Let's begin with a glutamate. It sat on a helix of our target, a CopG-like ribbon-helix-helix domain-containing protein from Cyanobacteriota, and our starting nanobody both leaned against it and hydrogen-bonded to it. Nothing here was measured: every structure and every outcome was computed.

Here is the target: MHELDGRGGTIGETSNRLQGMSDSERISVVLPTQAKKELEKLCDLEKRSISNFVYLLIQEAIDRAKASGKLKSTDI

And the starting nanobody, numbered sequentially along its chain: QVQLQESGGGTVQPGGSLKLSCSAAPEYYYNLNRMGWFRQAPGQEREFVAGIYLVTVITYYADSVKGRFTISRDNAMNAVYLQMNSVKAEDTAVYYCAASRDSGSGSGIESYDYWGQGTQVTVSS

Predicted structure:
């Protein structure tokens, strides 16, 4: 992984394609009722919203997959 | 804008221990994806030391410190720590705390957006 933040490009960089936040997309996940209740409790303990918690979990999973070579690093 | 506050640097004898701390204001800490430590000795490039994902608490280390250093987080203090054990002369460096708000690419020094001012660690006989 290596990422240059901010888009827009910086001139002369090898970098990345970030298109900005206007290109976000949504997903939906159906959970068993008990799992959702436990997720709510966990988020409360961590002082995080459900959206923030799940978003960061997904980002961490992606980062780890890149670090292990399952996915290509951010060299797009 | 995230401001990172490092502390805990100082002089330690070879084989000794030292604990570094890095904190952020609570309104920024809970939006950080990961934090970590880098170090830079005079005349050297800044190198990765240890990192932690703040939600899963998964840690990872440079080979040169694996087994001797431990990174951890403390949500109550909005902080991460680097416990340095069995220190060696080659651990002498300025240690920088670093953080990122999203994964972006998840690699290397370029994936960290925010940096502390650094704290000196000196290992001397």
């Amino acid at each position: 992984m290596h990422e240059l933040d901010g888009r827009g490009g910086t001139i002369g960089e090898t970098s990345n394609r970030l298109q900005g936040m206007s290109d976000s997309e949504r997903i939906s996940v159906v959970l068993p009722t008990q799992a959702k209740k436990e997720l709510e409790k966990l988020c409360d303990l961590e002082k995080r919203s459900i959206s923030n918690f799940v978003y960061l979990l997904i980002q961490e999973a992606i980062d780890r997959a890149k670090a292990s070579g399952k996915l290509k690093s951010t060299d797009i | 804008q995230v401001q990172l506050q490092e502390s805990g640097g100082g002089t330690v004898q070879p084989g000794g221990s030292l604990k570094l701390s890095c904190s952020a204001a609570p309104e920024y800490y809970y939006n950080l994806n990961r934090m970590g430590w880098f170090r830079q000795a005079p005349g050297q490039e800044r190198e990765f030391v240890a990192g932690i994902y703040l939600v899963t608490v998964i840690t990872y280390y440079a080979d040169s410190v694996k087994g001797r250093f431990t990174i951890s987080r403390d949500n109550a203090m909005n902080a991460v720590y680097l416990q340095m054990n069995s220190v060696k002369a080659e651990d002498t460096a300025v240690y920088y705390c670093a953080a990122s708000r999203d994964s972006g690419s998840g690699s290397g020094i370029e994936s960290y957006d925010y940096w502390g001012q650094g704290t000196q660690v000196t290992v001397s006989s």

That glutamate was the target's E60, and it was met by the binder's CDR2 residues Y53, V55 and T56. V55 also reached the target's hydrophobic F53, L56 and L57, while the binder's I58 rested on target R64. From CDR1, Y30 lay against target K47 and R48, and N33 and R34 engaged target D63. The framework's R73 and N75 met target E46, and S103 in CDR3 met target Q59.

Each mutant of the binder was compared with the working design, meaning the best so far.

## S107R

The binder's S107, in CDR3, had no lasting contact with the target. S107R was flagged as probably indistinguishable from the working design in predicted binding. The pose moved, but the long, positive arginine found no steady partner either, and serine stayed.

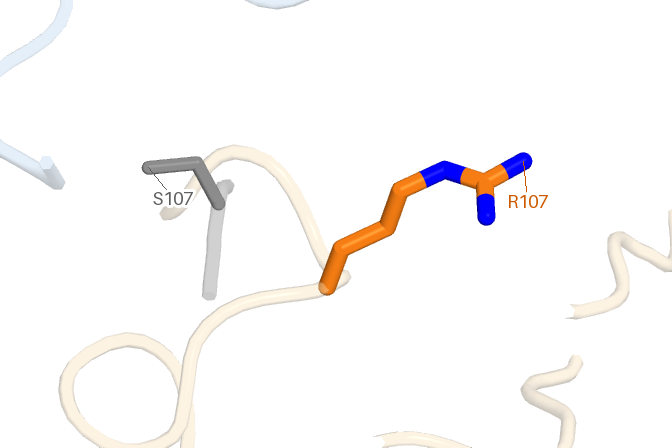
S107R, with the old binder laid onto the new pose, the old side chain gray and the new one orange; target residues, blue in these close-ups, are too distant to appear. Throughout, dashed lines are the polar contacts of just the one model drawn; the text counts only contacts that most of the models share.

## D113S

D113S removed a negative charge from a CDR3 position that had no regular partner on the target. In terms of predicted binding, it was neither a gain nor a loss. The binder shifted, the serine remained just as unengaged, and the mutation was set aside.

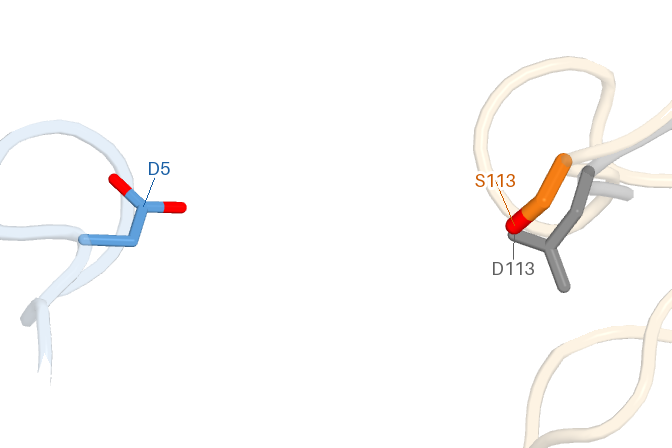
D113S, shown with the target's D5.

## L54G

In CDR2, L54 only brushed the target's R48 and E60. Following L54G, predicted binding was reduced. The mutant could not be placed reliably, so there were no new contacts to read. Glycine makes a backbone more flexible, and perhaps that unsettled the loop carrying the binder's Y53 and V55. Leucine stayed.

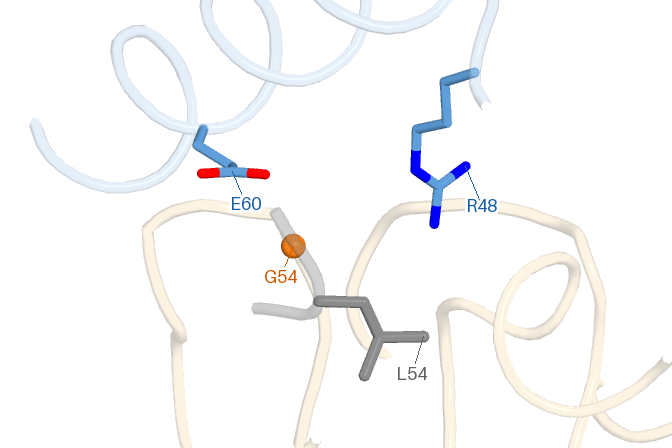
L54G beside the target's R48 and E60.

## Y30W

The binder's Y30 lay against target K47 and R48, with a backbone hydrogen bond to R48. Y30W was flagged as probably a looser binder than the working design in the prediction. No trustworthy pose emerged. Tryptophan's double ring may have been too bulky for this target loop, and tyrosine was retained.

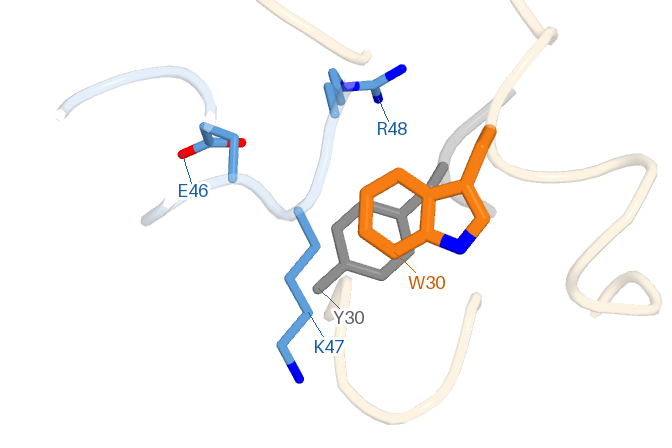
Y30W with the target's E46, K47 and R48.

## S105A

Back in CDR3, S105 held on to nothing consistently. For modelled binding, S105A was neither a step forward nor a step back. The pose changed, but alanine made no stable contact, so the hydroxyl apparently mattered little. The working design stood.

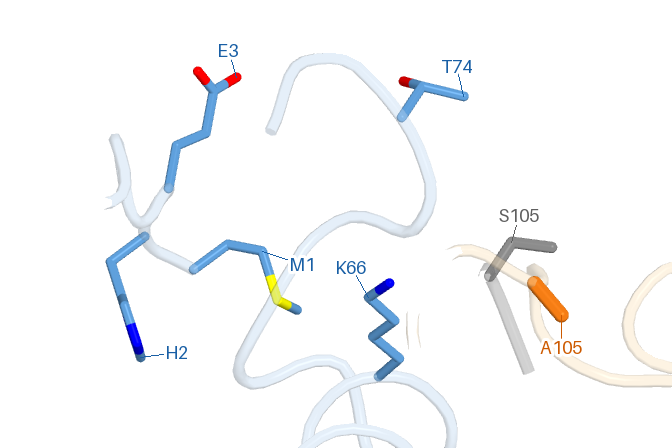
S105A with the target's M1, H2, E3, K66 and T74.

## D102G

D102, also in CDR3, just grazed the target's Y55. Following D102G, predicted binding was enhanced. The binder settled differently, with glycine lightly touching target Q59 and D63, and the binder's S103 lost its hydrogen bond to Q59.

Those contacts hardly explain a gain. Possibly it helped to remove a negative charge near the target's acidic helix, or glycine let the loop bend more comfortably. D102G was carried forward.

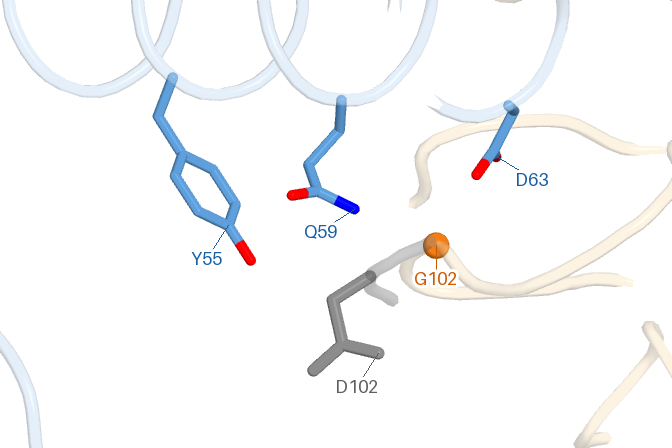
D102G near the target's Y55, Q59 and D63.

## Y53W+V55A

Now consider a pair in CDR2. The binder's Y53 rested on target E60, D63 and R64. Its V55 nestled against target R48, F53, L56 and L57, with a backbone hydrogen bond to E60. The prediction flagged Y53W+V55A as probably looser than the working design.

The mutant's placement was uncertain. A larger ring could have crowded the helix, or alanine could have left the hydrophobic patch poorly covered; we cannot separate the two. Neither was kept.

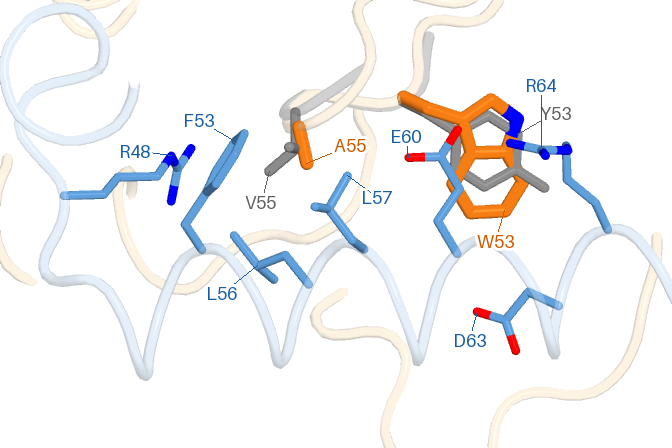
Y53W+V55A among the target's R48, F53, L56, L57, E60, D63 and R64.

## Y30F

The binder's Y30 still lay on target K47 and R48, and its backbone now hydrogen-bonded to target N52 as well as R48. In terms of predicted binding, Y30F was an improvement.

Phenylalanine kept the same contacts, so they don't reveal why. Lysine and arginine have long hydrocarbon stems that suit a plain ring, and tyrosine's hydroxyl may have cost something to pull out of water without earning anything back. F30 joined the working design.

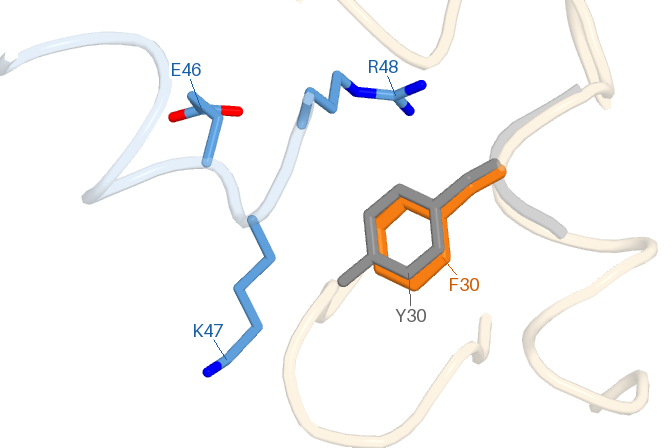
Y30F with the target's E46, K47 and R48, the old binder laid onto the new pose.

## S111A

S111 was another CDR3 serine without a steady hold on the target. Following S111A, computed binding was essentially unaltered. Alanine formed no lasting contact either, and the mutation was left behind.

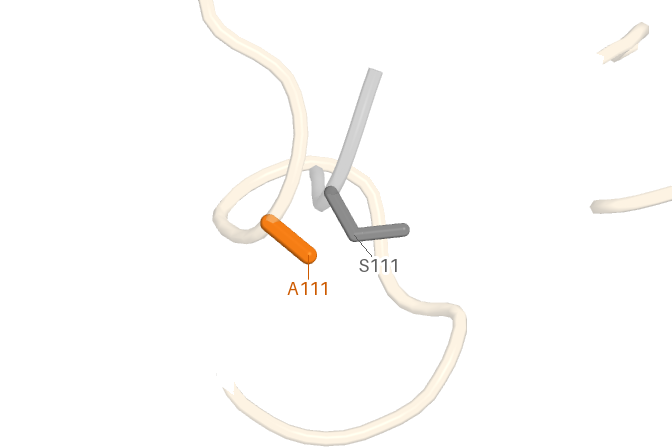
S111A, with no target residue near enough to draw.

## F30V+I58F

The binder's F30 leaned on target K47 and R48, and its I58 on target R64. F30V+I58F was flagged as probably weaker in predicted binding.

In a shifted pose, V30 kept the backbone hydrogen bonds to target R48 and N52 but lost the ring's packing, while F58 still lay against R64. The binder's S103 gained a backbone hydrogen bond to target Q59, and its N75 lost one to the backbone of target E46. Losing the ring is a plausible cause, but neither mutation was tried alone. Both were dropped.

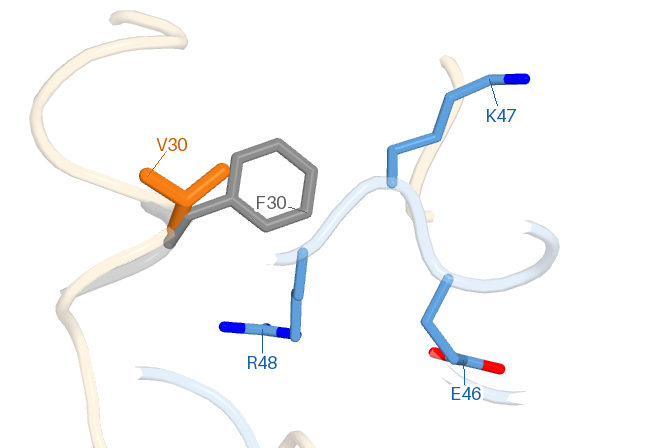
F30V with the target's E46, K47 and R48.

## N33L

In CDR1, N33 hydrogen-bonded to the target's D63. As far as predicted binding went, N33L was a step up from the working design. The pose adjusted, and leucine gave up that bond to lie across target Q59, E60 and D63.

Why would a greasy residue suit such polar neighbours? Their side chains have carbon stems too, and covering those was probably worth more than a hydrogen bond that competed with water. L33 was kept.

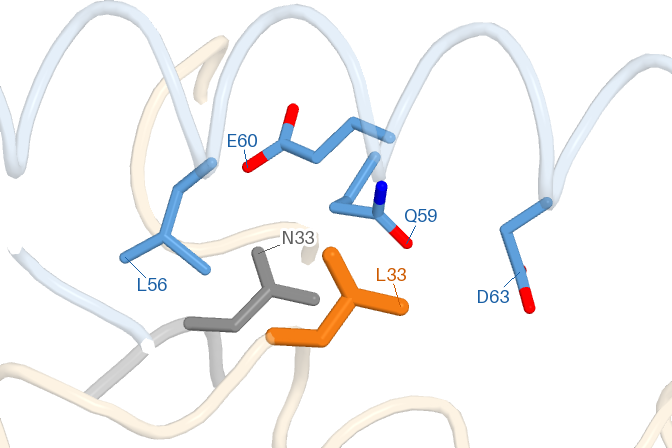
N33L with the target's L56, Q59, E60 and D63.

## S100V+I109P

Neither S100 nor I109, both in CDR3, touched the target consistently. Following S100V+I109P, modelled binding was enhanced.

The new residues made no steady contact themselves, but the pose moved and the binder's G102 gained a backbone hydrogen bond to target Q59. Valine and proline both restrict a backbone, so the pair may have shaped the loop favorably. We can't credit either individually, and both went forward.

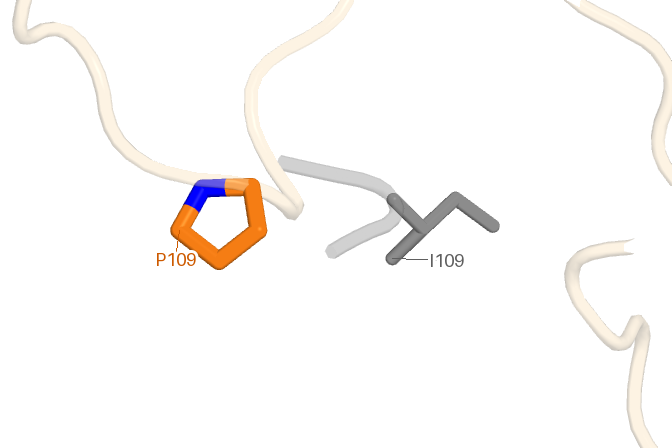
I109P, with the old binder laid onto the new pose and no target residue close enough to show.

## Y53F+L54G

By now the binder's Y53 hydrogen-bonded to target D63, besides resting on E60, D63 and R64, and its L54 made a backbone hydrogen bond to target E60. Y53F+L54G was flagged as probably far looser in predicted binding.

No dependable pose was found. Phenylalanine lacks the hydroxyl for a side-chain bond to D63, but L54G had already fared poorly alone in the starting design, so the hydroxyl's share remained uncertain. The pair was discarded.

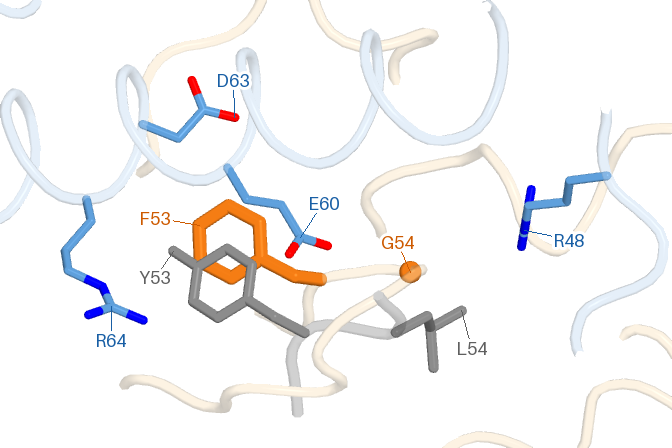
Y53F+L54G with the target's R48, E60, D63 and R64.

## S103T

At this stage S103, in CDR3, only skimmed the target's Y55 and Q59. In terms of computed binding, S103T brought neither gain nor loss. Threonine made the same glancing contacts, its extra methyl apparently finding little to do. Serine stayed.

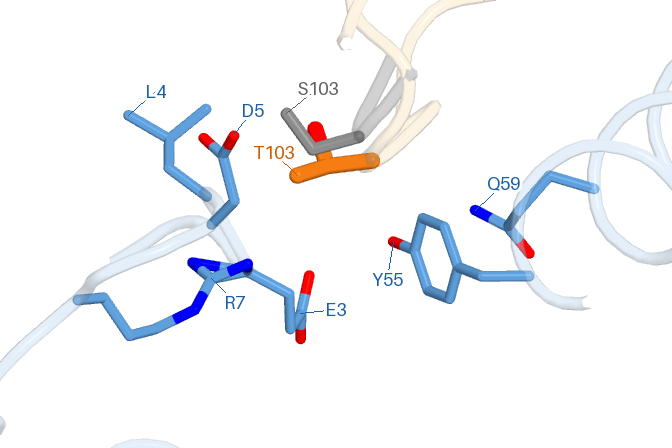
S103T with the target's E3, L4, D5, R7, Y55 and Q59.

## L32M

L32, in CDR1, made only slight contact with target L56. After L32M, predicted binding was about unchanged. Although the binder moved, the more flexible methionine still just brushed L56, and leucine was retained.

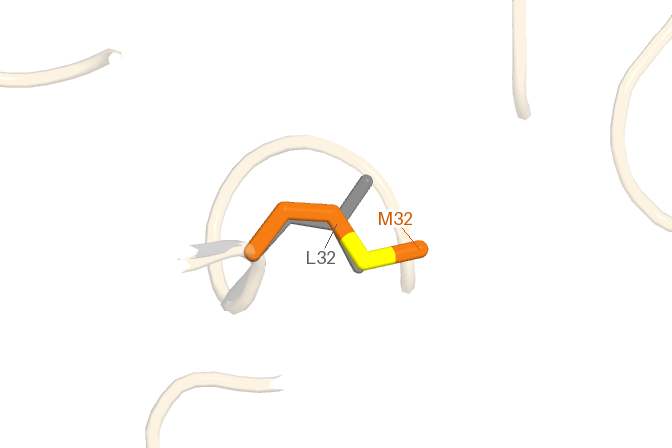
L32M, with the old binder laid onto the new pose and no target residue within drawing distance.

## Y53A+V55M

The binder's Y53 covered target E60, D63 and R64 and hydrogen-bonded to D63. Its V55 fitted against target R48, F53, L56 and L57, with a backbone bond to E60. For predicted binding, Y53A+V55M was a large step backward.

The mutant could not be positioned with confidence. Alanine removed the ring, and methionine may have been too long for valine's niche; either or both could have been responsible. Neither was adopted.

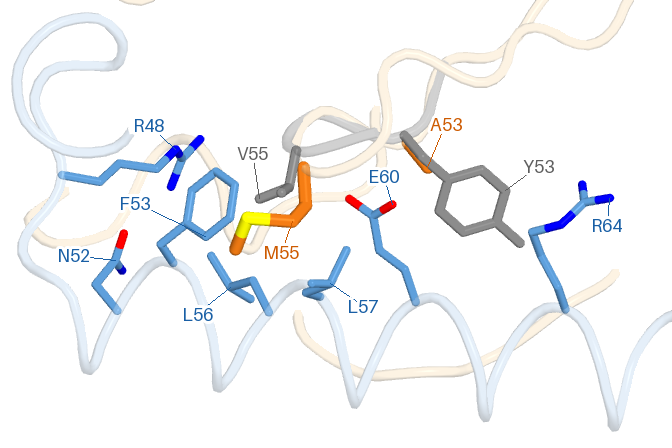
Y53A+V55M laid onto the earlier design's pose, with the target's R48, N52, F53, L56, L57, E60 and R64.

## What the predictions favored

So the best design carried Y30F+N33L+S100V+D102G+I109P. It was predicted to bind far better than the start, with a confidently modelled interface.

Here is its sequence: QVQLQESGGGTVQPGGSLKLSCSAAPEYYFNLLRMGWFRQAPGQEREFVAGIYLVTVITYYADSVKGRFTISRDNAMNAVYLQMNSVKAEDTAVYYCAAVRGSGSGSGPESYDYWGQGTQVTVSS

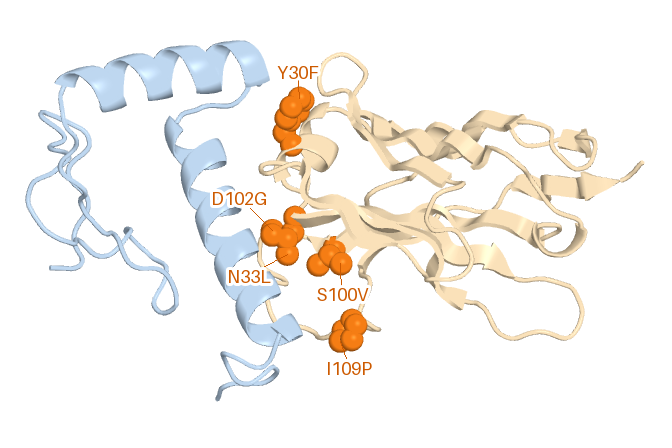
The whole final complex, with the target pale blue, the binder pale orange and the side chains that differ from the start as orange spheres.

What, then, did this target want? The predictions favored a CDR2 gathered around target E60, with backbone hydrogen bonds from the binder's L54, V55 and T56, and another from T56's hydroxyl. They favored keeping compact V55 on the hydrophobic patch, Y53 along the helix with its bond to target D63, and I58 against target R64.

In CDR1 they favored a plain phenyl ring at position 30, against target K47 and R48, and leucine at 33, across target Q59, E60 and D63. The binder's R34 paired with target D63, and its R73 and N75 with target E46, though these were never varied. In CDR3, the preference was for glycine at 102, its backbone bonded to target Q59, with V100 and P109 taken together.

Other swaps at the fringe of the interface mostly made little predicted difference. What the predictions advised against in the binder was tryptophan at 30, glycine at 54, valine at 30 combined with phenylalanine at 58, and resizing Y53 and V55 together.